Researcher: The target is a bacterial GDP-mannose pyrophosphatase: MKPPDDRRARGPTPPVPDAPVSRWPTVSEGSVEPHGIFDLQTLARRSPRTGRIGTYKVLRMAPWVNVIALTPERDVVLIRQYRHGVDAVTLEIPGGLVDPDEAPEAAALRELAEETGYAGPAVRRLGEVEPNPAIQDNVCSTWLVEGARLAGAPRPDDGEHIDVELHPLARVPQLLRDGTIRHALVVAAFQHLWLQRADLTA

The starting design is a 74-residue minibinder: MKKYSEEAAPYYFFLAILNRYYKRFKRRGDDESAKEIRKMKKKVYELLKGGFSEERFKALKKEFEDFIKKVKKR

Predicted starting complex, target first:
Amino acid sequence: MKPPDDRRARGPTPPVPDAPVSRWPTVSEGSVEPHGIFDLQTLARRSPRTGRIGTYKVLRMAPWVNVIALTPERDVVLIRQYRHGVDAVTLEIPGGLVDPDEAPEAAALRELAEETGYAGPAVRRLGEVEPNPAIQDNVCSTWLVEGARLAGAPRPDDGEHIDVELHPLARVPQLLRDGTIRHALVVAAFQHLWLQRADLTA
Amino acid sequence: MKKYSEEAAPYYFFLAILNRYYKRFKRRGDDESAKEIRKMKKKVYELLKGGFSEERFKALKKEFEDFIKKVKKR
Repeated sequence: MKPPDDRRARGPTPPVPDAPVSRWPTVSEGSVEPHGIFDLQTLARRSPRTGRIGTYKVLRMAPWVNVIALTPERDVVLIRQYRHGVDAVTLEIPGGLVDPDEAPEAAALRELAEETGYAGPAVRRLGEVEPNPAIQDNVCSTWLVEGARLAGAPRPDDGEHIDVELHPLARVPQLLRDGTIRHALVVAAFQHLWLQRADLTA
Repeated sequence: MKKYSEEAAPYYFFLAILNRYYKRFKRRGDDESAKEIRKMKKKVYELLKGGFSEERFKALKKEFEDFIKKVKKR
């Protein structure tokens, strides 16, 4: 057997095209570390391209919902609240976590009532996104409530301070355009609305 | 499109109250009280699924009020 002849009979190996992108197999899973509203888990995964094993952190999170609530007058129910992550008051739509035994549409109606005091006779699903698939394993579904009216007092959590504002729906494109609304999930929620209800974009 | 009657609104407002107490108990480390609140929330969802009942809803609100009075005595 002559290993040197094999090297001499070849010029540089031409690049081999990579295989299509595929899922990385999990080699091992670390323990799940609770941190309140999320759990942290470290995974060992093997690259299909190189075979190397790396470690990757994933946030295990409950599903999220948000809700576009429209009054009969075509105002949208928006909220202002302080967001610790960006250290700023943001303009958003109501939303929050889905409890383990709770349907997402029920969570949307509960969060609307909790944060704003509004309720409506109908709810439907507009769409779903992955908030940050690079590190989070959850989804956020967007729900539309039409015919929303103030029906009770808001009951925000002690760790929340929320102001409720009605804005004409027709003004939302300007709020998005000028950056008054910057929350990615709120931007996505209005895109879902307009794709499903083009009649509401005027 | 799913429809909810206006009769459901009081149930969602009660769920909001229950959720506020659930979070408060969890922050204080009172897992036993939080567990009782979760049971009451489940009963409210059962009422929403099984049709509205003024008598059963009133009884559940009374159950919650009695529970909170008991916890405050501690």

What is the site like?

Modeller: The target offers a helix running through A106, L109, R110, A113 and E114, with loops carrying D99 to E102 and A151 to D158, and a strand at A122 to R124. The starting binder has no reliable placement on it. Every structure and binding outcome here is an in silico prediction, with nothing measured.

Researcher: My colleague thinks N19S, in the binder's first helix, binds more poorly than the starting design. Is that true?

Modeller: No, it is predicted to bind more strongly. The binder now settles into a pose, with S19 hydrogen bonding to the target's D99 and resting against R110. The shorter polar side chain probably fits where asparagine does not. This variant becomes the incumbent, the best design so far.

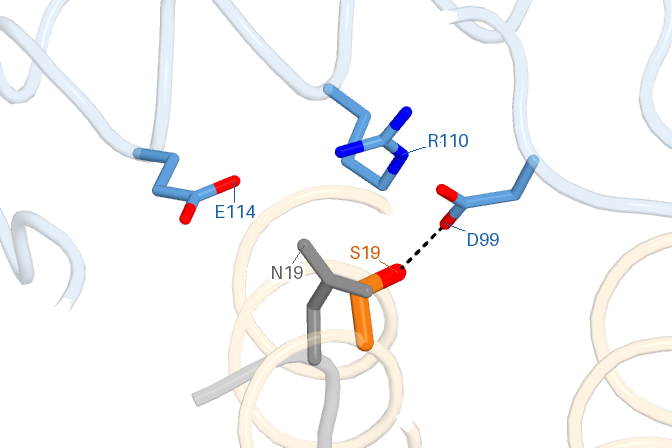
N19S near the target's D99, R110 and E114, with the old side chain gray, the new one orange and target residues blue. Dashes in these pictures mark polar contacts in a single prediction; the text goes by what most predictions agree on, which may be fewer bonds.

Researcher: Would one anticipate K41R, in the second helix, to bind less well than the incumbent?

Modeller: Yes, weaker binding is anticipated. K41 forms a salt bridge with the target's D99, close to the like charge of R110. Arginine keeps that bridge and adds a hydrogen bond to the target's P100 backbone, but binder R20 and K42 lose their bridges to D158 and D101. The bulkier group may shift the pose. Lysine stays.

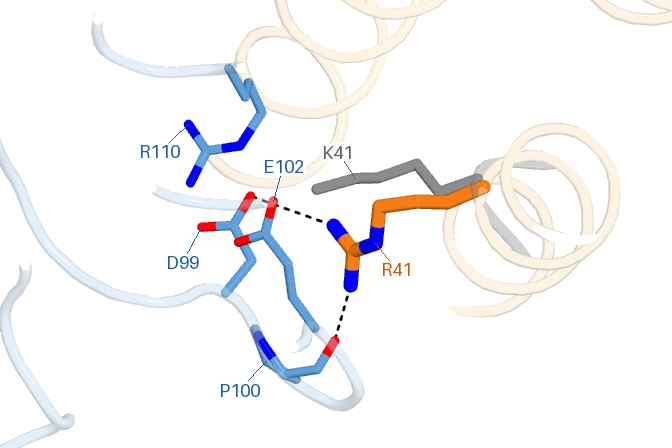
K41R beside the target's D99, P100, E102 and R110.

Researcher: Is it correct that M1Y, K2Y and L15E together outperform the incumbent?

Modeller: No, they are predicted to underperform, and the pose becomes uncertain. In the incumbent, the terminal M1 lies on the target's A122, K2 grazes P121, and L15, in the first helix, leans on R110. Swapping leucine for a charge could cost packing, but no single mutation can be blamed. All are dropped.

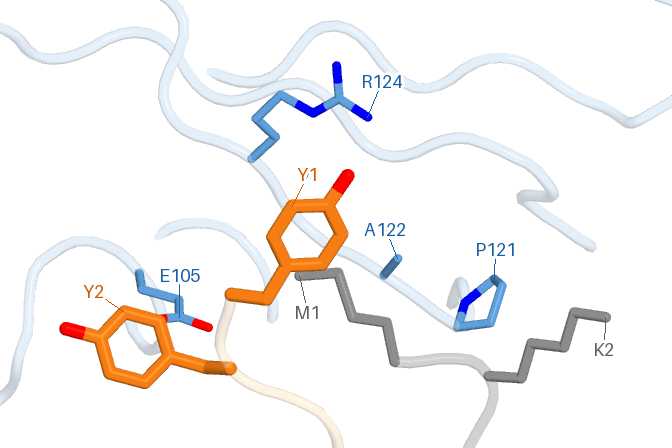
M1Y and K2Y laid onto the earlier pose, near the target's E105, P121, A122 and R124.

Researcher: Does K41S weaken the interaction?

Modeller: No, the modelled interaction is essentially unaffected. Serine makes no lasting contact, giving up both the bridge to the target's D99 and the likely repulsion from R110. Binder R38 switches from the target's D101 to D99, which may compensate. The lysine seems dispensable, but the incumbent stands.

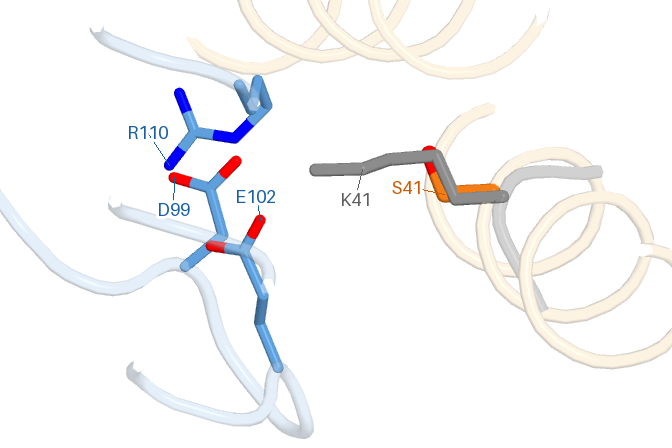
K41S with the target's D99, E102 and R110.

Researcher: With F13I, S19D and Y45W, does the binder hold more tightly than the incumbent?

Modeller: No, predicted binding is far weaker, with no dependable pose. F13, in the first helix, nestles against the target's A113, G117, A151 and G152. Y45, in the second, lies on E102 and A106 and hydrogen bonds to E102. Isoleucine removes a flat ring, tryptophan adds bulk, and aspartate at 19 would face the target's acidic D99. Any of these could matter, and none is kept.

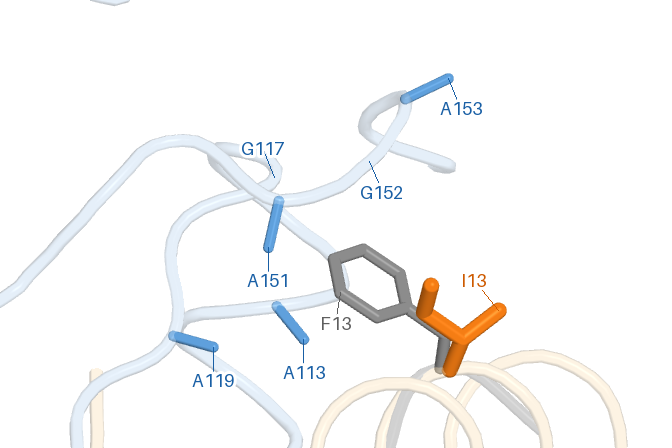
F13I laid onto the earlier pose, among the target's A113, G117, A151 and G152.

Researcher: My colleague expects K2R to bind more poorly. What is your opinion?

Modeller: Predicted binding is comparable. Lysine only brushes the target's P121, and arginine finds no stable partner. Binder Y4 gains contact with the target's E105 and a backbone hydrogen bond to P121, without evident benefit. The incumbent is unchanged.

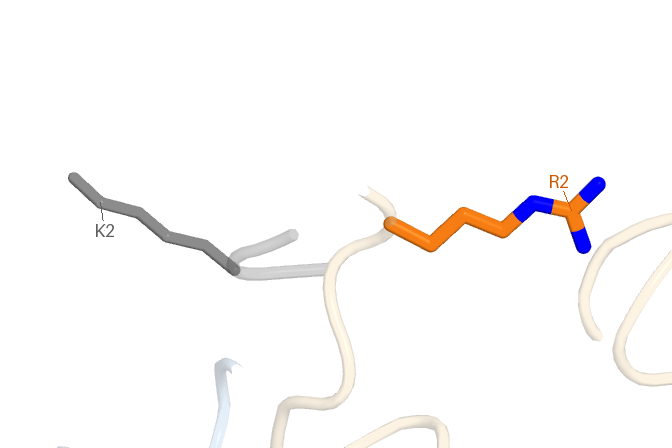
K2R, with the old binder laid onto the new pose and no target residue close enough to draw.

Researcher: Should we anticipate poorer binding from F13Y?

Modeller: Yes, much weaker binding is anticipated, and the binder loses its defined pose. The phenylalanine sits among the target's alanines and glycines, whose small size lets a ring come close to the backbone. There is probably no room or partner for an added hydroxyl. F13 stays.

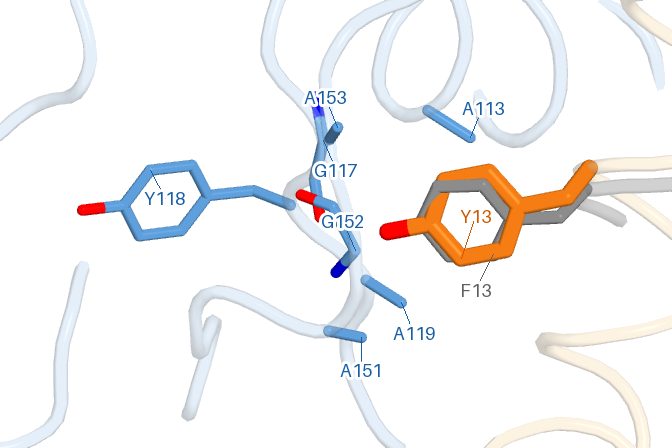
F13Y among the target's A113, G117, Y118, A119, A151 and G152.

Researcher: Is it right to say that Y12H outperforms the incumbent?

Modeller: No, it is predicted to underperform. Y12, in the first helix, spans the target's A106, L109 and R110, whereas histidine reaches only L109. A smaller, more polar ring seems to cover this largely hydrophobic surface poorly, so tyrosine remains.

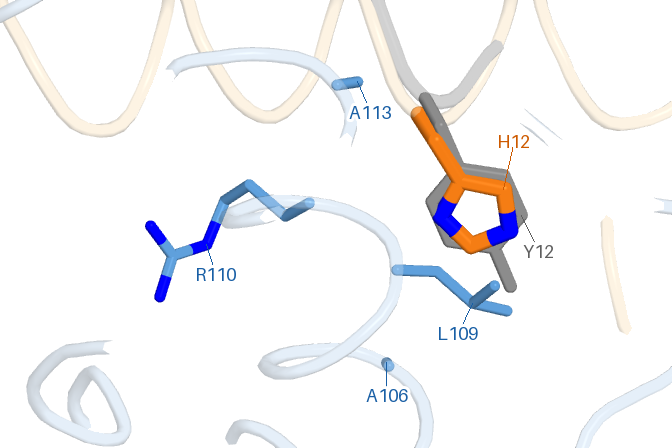
Y12H facing the target's A106, L109, R110 and A113.

Researcher: Does L15M loosen the interaction?

Modeller: No, it is predicted to be about the same. Methionine lies against the target's R110 as leucine does, and either can plausibly cover the arginine's hydrocarbon stem. Elsewhere, binder K2 gains a salt bridge to the target's E105, while binder R24 loses one to D158. Leucine is retained.

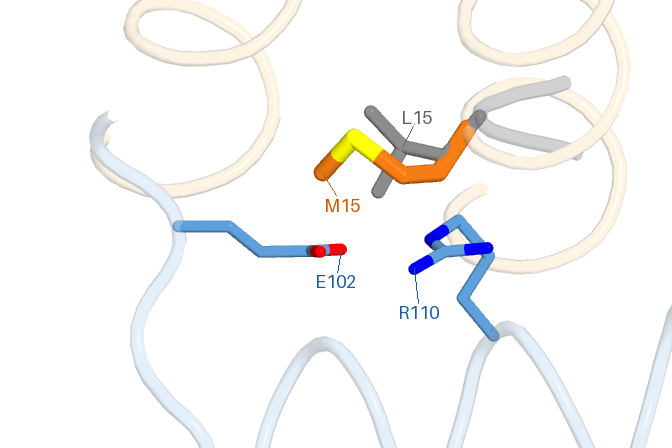
L15M near the target's E102 and R110.

Researcher: Does M1L bind more tightly than the incumbent?

Modeller: No, computed binding is essentially unchanged. Methionine touches the target's A122, and leucine touches R124 on the same strand. This loop position apparently accepts either hydrophobic residue, and the incumbent holds.

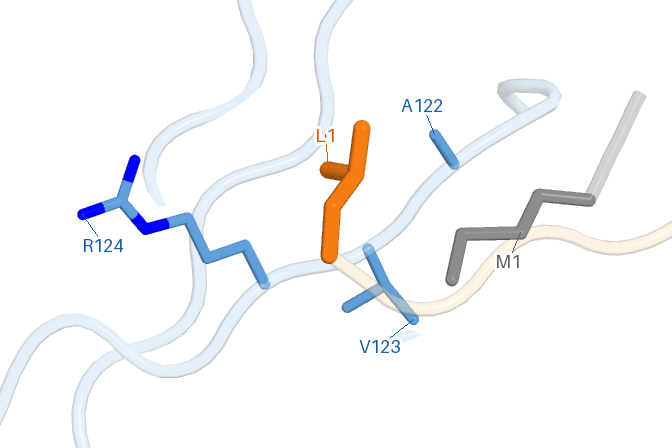
M1L by the target's A122, V123 and R124, with the old binder laid onto the new pose.

Researcher: Is my colleague right that Y22V binds more poorly?

Modeller: Yes, the prediction agrees with your colleague. Y22, in the first helix, rests on the target's P100, and with valine no trustworthy pose emerges. Aromatic rings stack well on proline, and valine is probably too short to substitute, besides being less suited to a helix. It is not adopted.

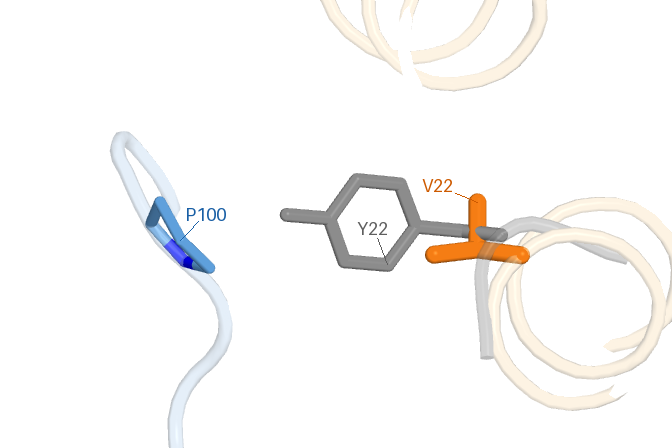
Y22V next to the target's P100.

Researcher: Would one expect K23R to bind less well?

Modeller: No, one would expect better binding. K23, in the first helix, sits near the like charge of the target's R110. Arginine does too, but it also forms a salt bridge with the target's E114, probably helped by its longer reach and broad charged group. Binder Y4 also gains a backbone hydrogen bond to the target's P121. K23R joins N19S in the incumbent.

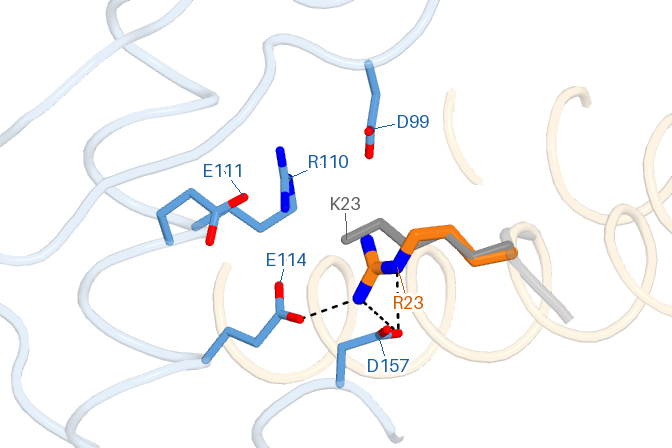
K23R among the target's D99, R110, E111, E114 and D157.

Researcher: Is it correct that I17D outperforms the incumbent?

Modeller: Correct, it is predicted to do so. I17, in the first helix, simply lies against the target's R155. Aspartate keeps that contact and adds a salt bridge, which likely explains the gain. Binder F13 now touches R155 too, while binder R20 trades its bridge to the target's D158 for contact with D157. I17D is carried forward.

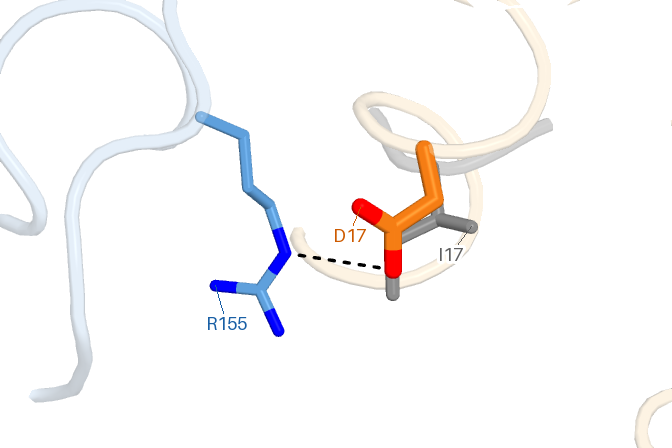
I17D beside the target's R155.

Researcher: Does F13T weaken the interaction?

Modeller: Yes, the predicted interaction weakens greatly. Threonine retains contact with the target's R155 but loses A113, G117, A151 and G152, and binder Y12 lets go of the target's A106. Together with the tyrosine result, this suggests a pocket that needs filling with a nonpolar ring. Phenylalanine is kept.

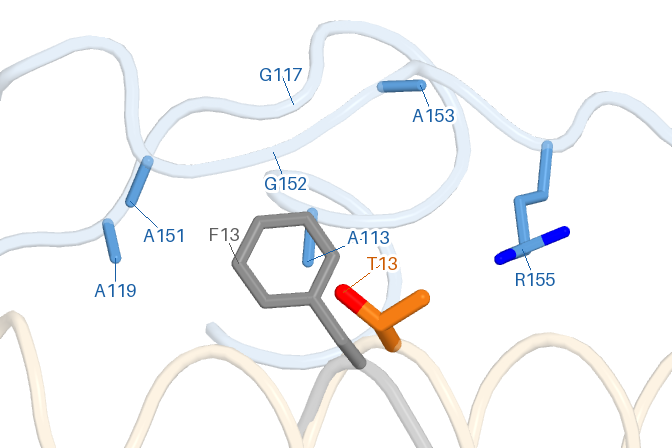
F13T with the target's A113, G117, A151, G152 and R155.

Researcher: Do Y12F, Y22W and Y45L together bind more tightly than the incumbent?

Modeller: Yes, tighter binding is predicted, and all three are kept. F12 covers the target's A106, L109 and R110 just as tyrosine does, and W22 offers P100 a broader ring. L45 still touches the target's E102 but gives up the hydrogen bond and the contact with A106. Binder K2 and Y4 gain backbone hydrogen bonds to the target's V123 and P121, and binder K42 settles against D101. The credit cannot be divided among the mutations.

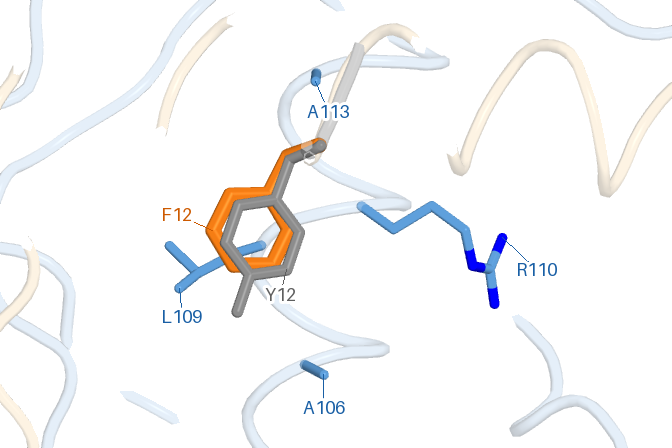
Y12F against the target's A106, L109, R110 and A113.

Researcher: Which design is best overall?

Modeller: The one carrying Y12F, I17D, N19S, W at 22, K23R and Y45L. It has a confident modelled interface and is predicted to bind far better than the start: MKKYSEEAAPYFFFLADLSRYWRRFKRRGDDESAKEIRKMKKKVLELLKGGFSEERFKALKKEFEDFIKKVKKR

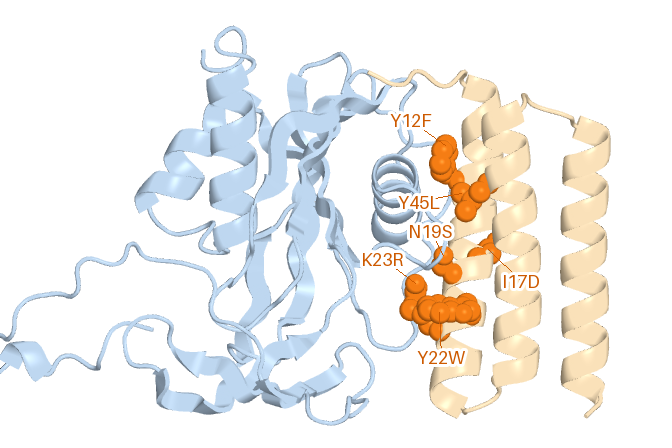
The final complex, with the target pale blue, the binder pale orange and side chains that differ from the start as orange spheres.

Researcher: What does this target want from a binder?

Modeller: The predictions favor an interface carried mainly by the first helix. They call for phenylalanine at 13 in the target's alanine and glycine pocket, a phenylalanine or tyrosine at 12 over A106, L109 and R110, and a large aromatic at 22 on P100. Leucine or methionine serves at 15.

Around that core, they favor serine at 19, hydrogen bonding to the target's D99 and R110, aspartate at 17 opposite R155, and arginine at 23 reaching E114 and D157. Binder R24, R27 and R38 pair with the target's D158, D157 and D101 in the final model, though none is varied here. Positions 1 and 2 tolerate conservative changes.

The predictions argue against tyrosine or threonine at 13, histidine at 12, valine at 22 and arginine at 41, where a new hydrogen bond comes with salt bridges lost elsewhere.